Side-chain swaps in a minibinder against a bacterial low-complexity protein

The starting design was a helical minibinder of 93 residues that laid its second and third helices across the loops of its target, a bacterial low-complexity protein. All structures here were predicted, and every verdict on binding was computed from their interfaces rather than measured.

Target sequence: MTNVEQLLRQYWAGERDFKRINLHAADLKEVCLIDADLEEANLEGANLYRANLKGSCLYRTNLARSNLREANLSGAEMWKIDLGQANLEETDLSGANLNGAYLWKAKLCIANLERAYLKEVNLVQCDLWRANLRGAYLIGANLTGASLKGACLERAKYDEKTIFPDDFDPISAGMQPCEGY

Starting binder sequence: MSEREELIREAREVLREGRELLEEIRGASSDDEEERAEIEEARDRFRHRVKRVVQRLLELLRAEPDEELDDAIAALRMIKEEVFEAFDELRRR

A model of the two together, with the target as the first chain:
Amino acid sequence: MTNVEQLLRQYWAGERDFKRINLHAADLKEVCLIDADLEEANLEGANLYRANLKGSCLYRTNLARSNLREANLSGAEMWKIDLGQANLEETDLSGANLNGAYLWKAKLCIANLERAYLKEVNLVQCDLWRANLRGAYLIGANLTGASLKGACLERAKYDEKTIFPDDFDPISAGMQPCEGY
Amino acid sequence: MSEREELIREAREVLREGRELLEEIRGASSDDEEERAEIEEARDRFRHRVKRVVQRLLELLRAEPDEELDDAIAALRMIKEEVFEAFDELRRR
């Protein structure tokens, strides 16, 4: 029985505690892991295409180079998560807590980040083409080299520590300066 | 009392609980395995309580922007992060 088969059997039986599970490069396409506790799990390189991770705990989880395209991560607890080079195209991250997350070179095209918490997040060289960042909290975020073409940033918050790509004007984008929490 | 007002009141209660738990973690000994296990269980119960309140607040925010609800969510997330980081320090000593 594979680690994935065992995980899913346990989940269907009502288990939600999967802290530190090793699911490196696992095939998790379209699985339901709503409210699963995956704290510090290894999901590097995993395929989570259209997976449902709504409300899950992904604190310090390794999802580097994973495929999360079209996944549901709304409301997920993702602070300090590693999403370096992950594919997050069309992912629902609305209301997710991504404070301190590592998203270097992540693909976030058309992602929904409405009201996401992105305090001190590393978004260096990420692709946010047409992403929805309405109302997001970008206090202290690093967006060096990021693509924001077509992104919606209305009412998103930033502060003096937030670093934007060259030639980006947060005021023109409708963002609101903030002193933090 | 409206659902909005009830949730804000609950958020304040959960914040108080979080501050109390944070003090407990900071006063705990890294050498006591039983104490660390009890604190981890308390941390997980606190996480679940914060999660339930935050999820309900986020549902209200879908209808319309609300700065007080946003502030409540931010505060709950901040205290939870502090609790988790304090426990990580306790565990690693």

The binder's second helix made mostly charged contacts, with Arg43 paired to target Glu39, Asp44 to target Lys19, Arg47 to target Asp37 and Glu77, and Lys51 to target Asp35. The third helix covered a more aromatic surface. Its Phe84 rested on target Tyr59 and Trp79, its Glu81 hydrogen-bonded to target Asn97 and Asn99, and its Asp70, Ile73 and Ala74 lay among target Tyr117, Tyr137 and Tyr181. Each candidate was made from, and compared with, the best design so far, called the reference.

1. The swap Asp44Tyr, in the binder's second helix, was predicted to diminish binding. The aspartate had formed a salt bridge with target Lys19, whereas the neutral tyrosine only grazed that lysine and target Asp37. Binder Arg47 also moved from target Glu77 to Glu39. A charge pair had probably been given up for a ring that found little to lie against.

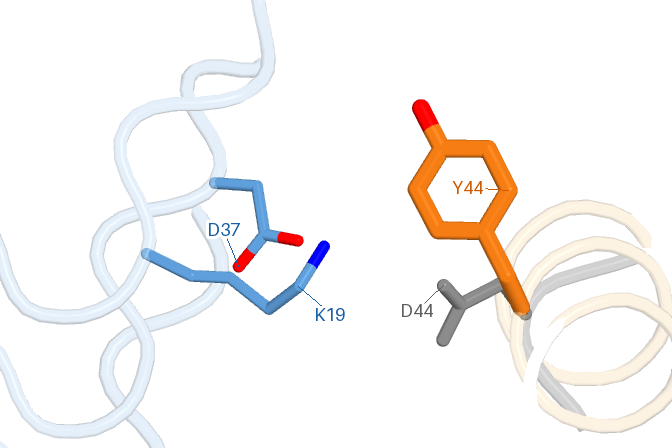
Asp44Tyr beside target Lys19 and Asp37, with the old side chain in gray, the new one in orange and target residues in blue. The close-ups each come from a single predicted structure, whose polar contacts are dashed; only those that persist from model to model count as bonds in the text.

2. A candidate combining Asp44Glu in the second helix with Asp70Tyr in the third ranked worse. The longer glutamate kept the bridge to target Lys19 but lay near the like charge of target Asp37. The tyrosine settled against target Tyr117 and Tyr137 and hydrogen-bonded to nearby target backbone, while binder Arg47 lost target Cys57 and Glu77. The added contacts apparently did not compensate, though neither swap could be blamed alone.

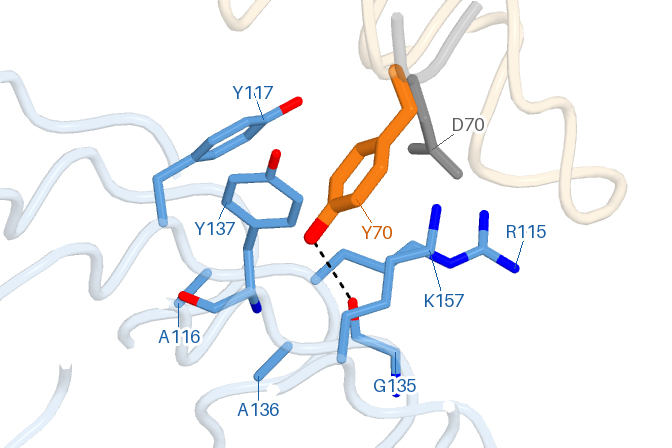
Asp70Tyr among target residues including Tyr117, Gly135 and Tyr137.

3. With Phe84Ile in the third helix, the binder was less likely to bind, by the model. Isoleucine still touched target Tyr59 and Trp79, so the partners were unchanged. A flat phenyl ring may fit these aromatic side chains better than a shorter, branched group, although binder Arg47 again rearranged as well.

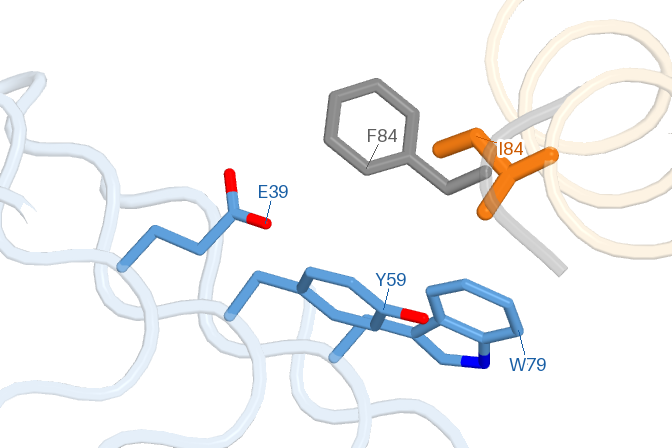
Phe84Ile with target Glu39, Tyr59 and Trp79.

4. Glu81Leu, in the middle of the third helix, ranked worse. Leucine preserved the packing against target Trp79 and Asn99 but could not reproduce the glutamate's hydrogen bonds to target Asn97 and Asn99. The whole binder shifted, losing contacts with target Asp37, Arg115 and Tyr181, which suggested that those hydrogen bonds helped hold it in register.

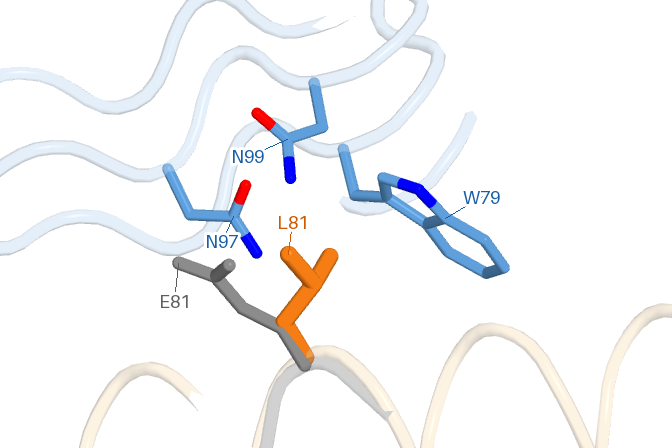
Glu81Leu with target Trp79, Asn97 and Asn99, the old binder laid onto the new pose.

5. Ala74Met, earlier in the same helix, was predicted to boost binding. Alanine had reached only target Tyr181, while methionine extended to target Tyr117 and Tyr137 as well. Its long, flexible, nonpolar side chain plausibly filled space between the rings that a methyl group left empty. This candidate replaced the starting design as the reference.

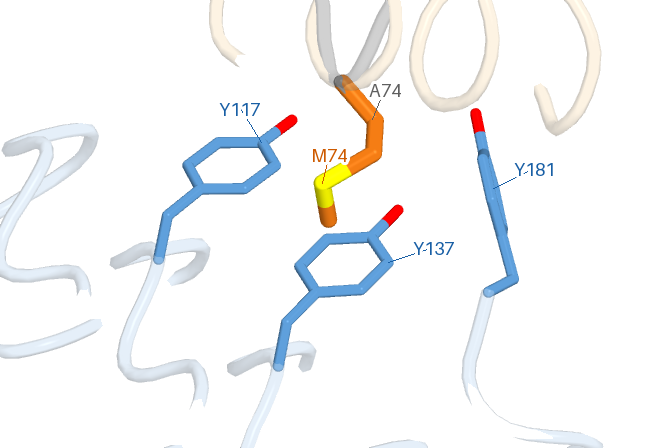
Ala74Met with target Tyr117, Tyr137 and Tyr181.

6. Made together in the third helix, Ile73Leu and Arg91Thr ranked worse than the new reference. The isoleucine had brushed target Tyr117, and the arginine had bridged to target Glu40 despite lying near target Arg20. Neither replacement kept a lasting contact. The lost salt bridge was a plausible cost, but the two swaps were not tested apart.

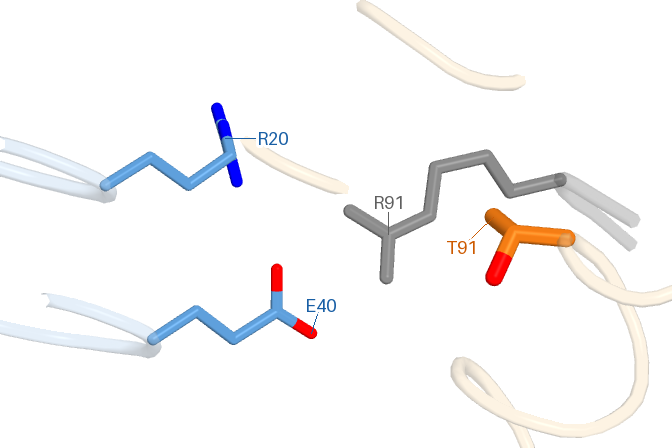
Arg91Thr with target Arg20 and Glu40.

7. By the model, Phe84His made the design less likely to bind. Histidine stayed against target Tyr59 and Trp79 and added a hydrogen bond to target Glu39, but binder Arg43 and Asp44 lost their salt bridges. Taken with the isoleucine result, this suggested that the site preferred a ring that was both aromatic and nonpolar, and that a new polar group could unsettle neighbouring charge pairs.

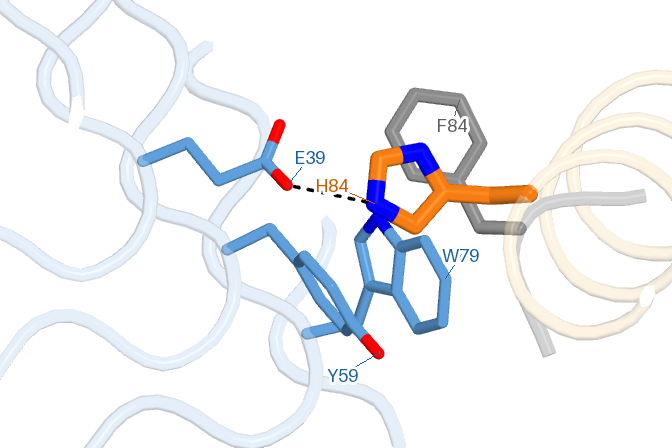
Phe84His with target Glu39, Tyr59 and Trp79.

8. The third-helix pair Asp71Glu and Glu81Asn was predicted to diminish binding. Binder position 71 gave up only a marginal contact with target Tyr181. At position 81, the shorter asparagine merely skimmed target Trp79, Asn97 and Asn99, without the former hydrogen bonds, and binder Met74 came away from target Tyr117. Insufficient reach at position 81 seemed the likelier cause, although it was not isolated.

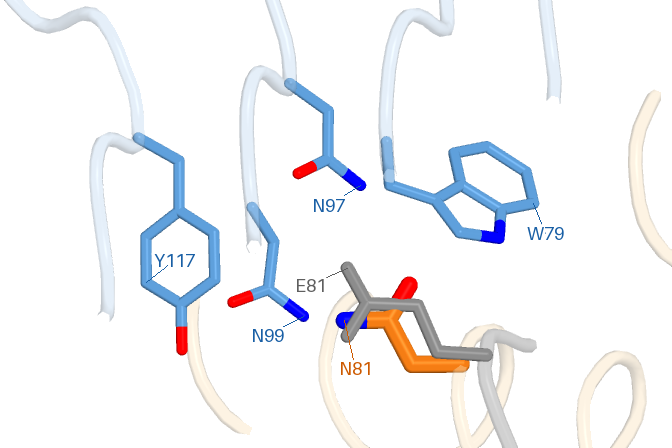
Glu81Asn with target Trp79, Asn97, Asn99 and Tyr117.

9. Gln55Ile, in the second helix, ranked about the same as the reference. The glutamine had made only glancing contact with target Asp35 and Gly55, and isoleucine made none that persisted. Little appeared to be at stake there in this design, and the swap was not kept.

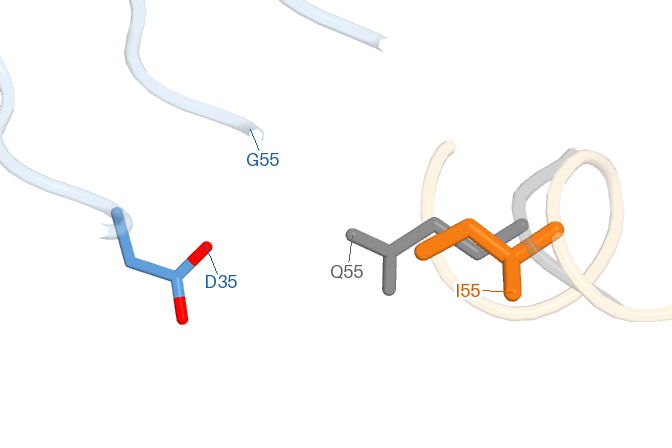
Gln55Ile with target Asp35 and Gly55.

10. A candidate carrying the adjacent swaps Arg43Lys and Asp44Gln was less likely to bind, by the model. The salt bridges to target Glu39 and Lys19 both disappeared, and neither new side chain found a stable partner, even though lysine retained the positive charge. Binder Arg47 also parted from target Glu77. The paired charges at this end of the helix probably mattered, but their separate shares were unknown.

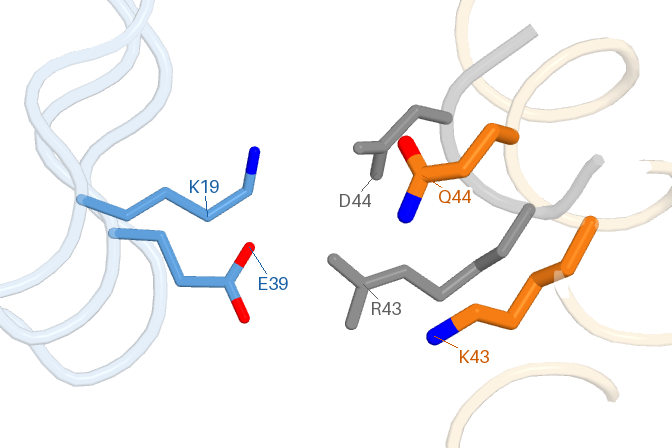
Arg43Lys and Asp44Gln with target Lys19 and Glu39.

11. Met74Leu left predicted binding essentially unchanged. Leucine lay against target Tyr117 and Tyr181, without methionine's contact with target Tyr137. The earlier gain over alanine therefore seemed to reflect nonpolar bulk more than anything peculiar to methionine, which remained in the reference.

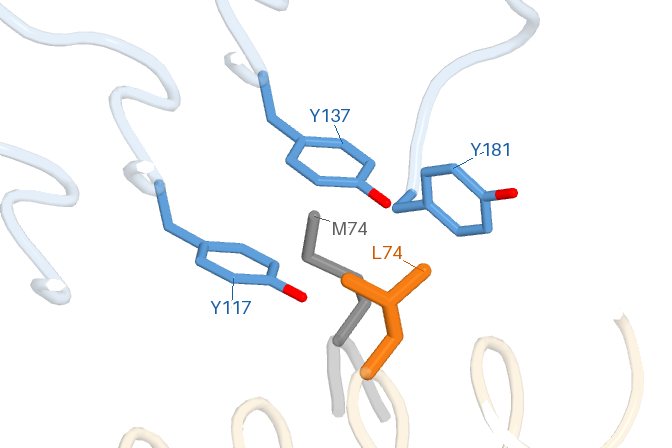
Met74Leu with target Tyr117, Tyr137 and Tyr181.

12. Glu67Trp, near the start of the third helix, ranked about level with the reference and was not retained. Neither glutamate nor tryptophan engaged the target consistently. Even a large aromatic group presumably had little to offer from a position outside the contact surface.

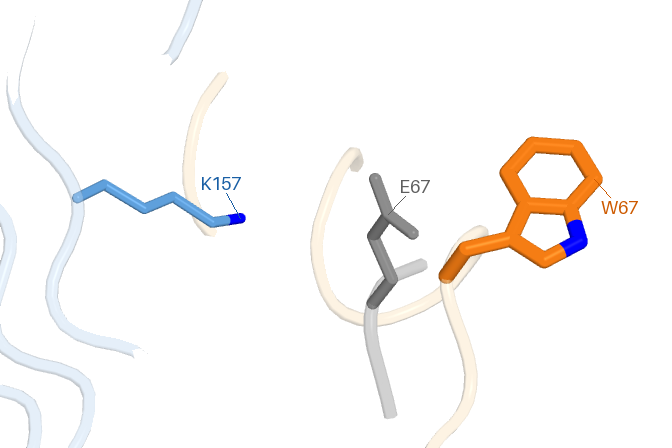
Glu67Trp with target Lys157.

13. The second-helix swap Arg47Lys was predicted to boost binding. Arginine had bridged target Asp37 and Glu77, whereas lysine bridged target Asp37 and Glu39 and still lay against target Cys57. Binder Arg77 took over the pairing with target Glu77, and binder Glu85 gained contact with target Trp79. The compact ammonium group may have suited the neighbouring acids better. The new Arg77 bridge was unlikely to be the whole explanation, since it had also appeared in candidates that ranked worse. Lys47 joined Met74 in the reference.

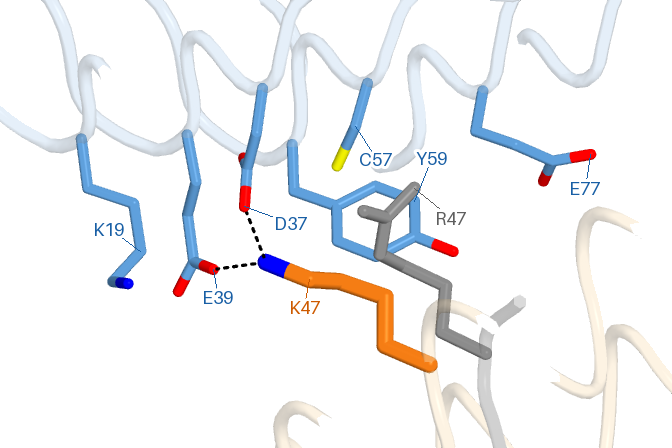
Arg47Lys among target residues including Asp37, Glu39, Cys57 and Glu77.

14. Combining Glu40Met in the second helix with Asp70Ile in the third gave a candidate that ranked far worse. In the reference, binder Glu40 formed a salt bridge with target Arg20, and binder Asp70 hydrogen-bonded to target Tyr137. Methionine held no contact, and isoleucine offered that tyrosine only nonpolar packing. Removing polar links at both ends of the interface might account for the large drop, which could not be assigned to either swap.

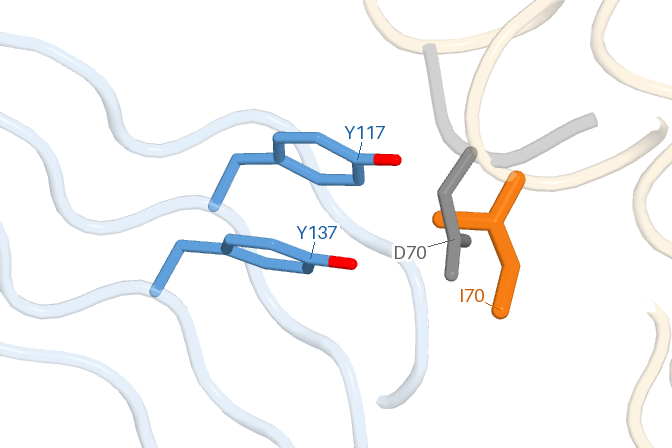
Asp70Ile with target Tyr117 and Tyr137.

15. With Lys51Ile in the second helix and Lys80Arg in the third, the design was more likely to bind, by the model. Binder Lys51 had bridged to target Asp35 and hydrogen-bonded to the backbone of target Gly55; isoleucine instead nestled against target Cys57 and Glu77. Binder Lys80 had bridged to target Glu77, while arginine only lightly touched target Tyr59, Trp79 and Asn97. The new packing may have outweighed the lost salt bridges, but neither swap was tried alone. Both were kept.

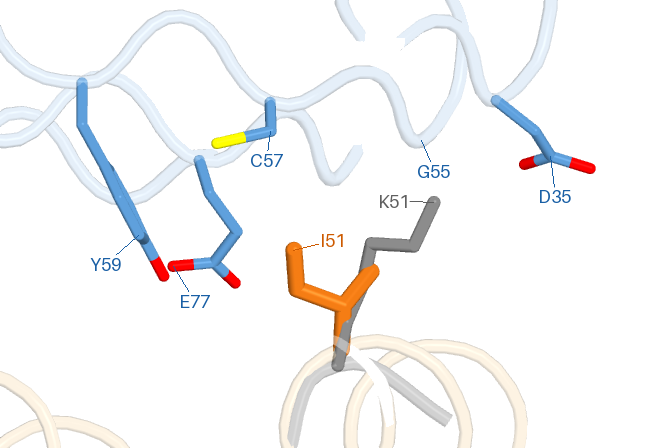
Lys51Ile with target Asp35, Gly55, Cys57, Tyr59 and Glu77.

This last candidate was the best overall. It carried Arg47Lys, Lys51Ile, Ala74Met and Lys80Arg, ranked far better than the starting design, and had a confidently predicted interface.

Final binder sequence: MSEREELIREAREVLREGRELLEEIRGASSDDEEERAEIEEARDRFKHRVIRVVQRLLELLRAEPDEELDDAIMALRMIREEVFEAFDELRRR

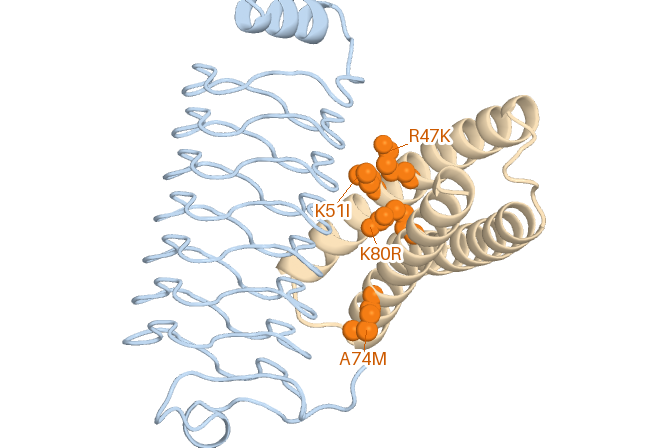
The final complex, with the target in pale blue, the binder in pale orange and the side chains that differ from the start as orange spheres.

The predictions favored a binder that met the target's charged loops with one helix and its aromatic patches with the other. On the second helix, this meant acids at positions 40 and 44 facing target Arg20 and Lys19, arginine at 43 facing target Glu39, and lysine at 47 between target Asp37 and Glu39. Isoleucine at 51, against target Cys57, was favored in company with arginine at binder position 80. On the third helix, the preferred side chains were methionine or leucine at 74 among the target's tyrosines, glutamate at 81 reaching target Asn97 and Asn99, and phenylalanine at 84 on target Tyr59 and Trp79.

The predictions disfavored replacing binder Asp44, removing the hydrogen bonds of Glu81, or exchanging Phe84 for a branched or more polar side chain. They also argued for keeping binder Glu40, Arg43, Asp70, Ile73 and Arg91, though only on the evidence of paired swaps. Nonpolar bulk brought no predicted gain at binder positions 55 and 67, and seemed most useful where it could reach the target's surface, as it did at position 74.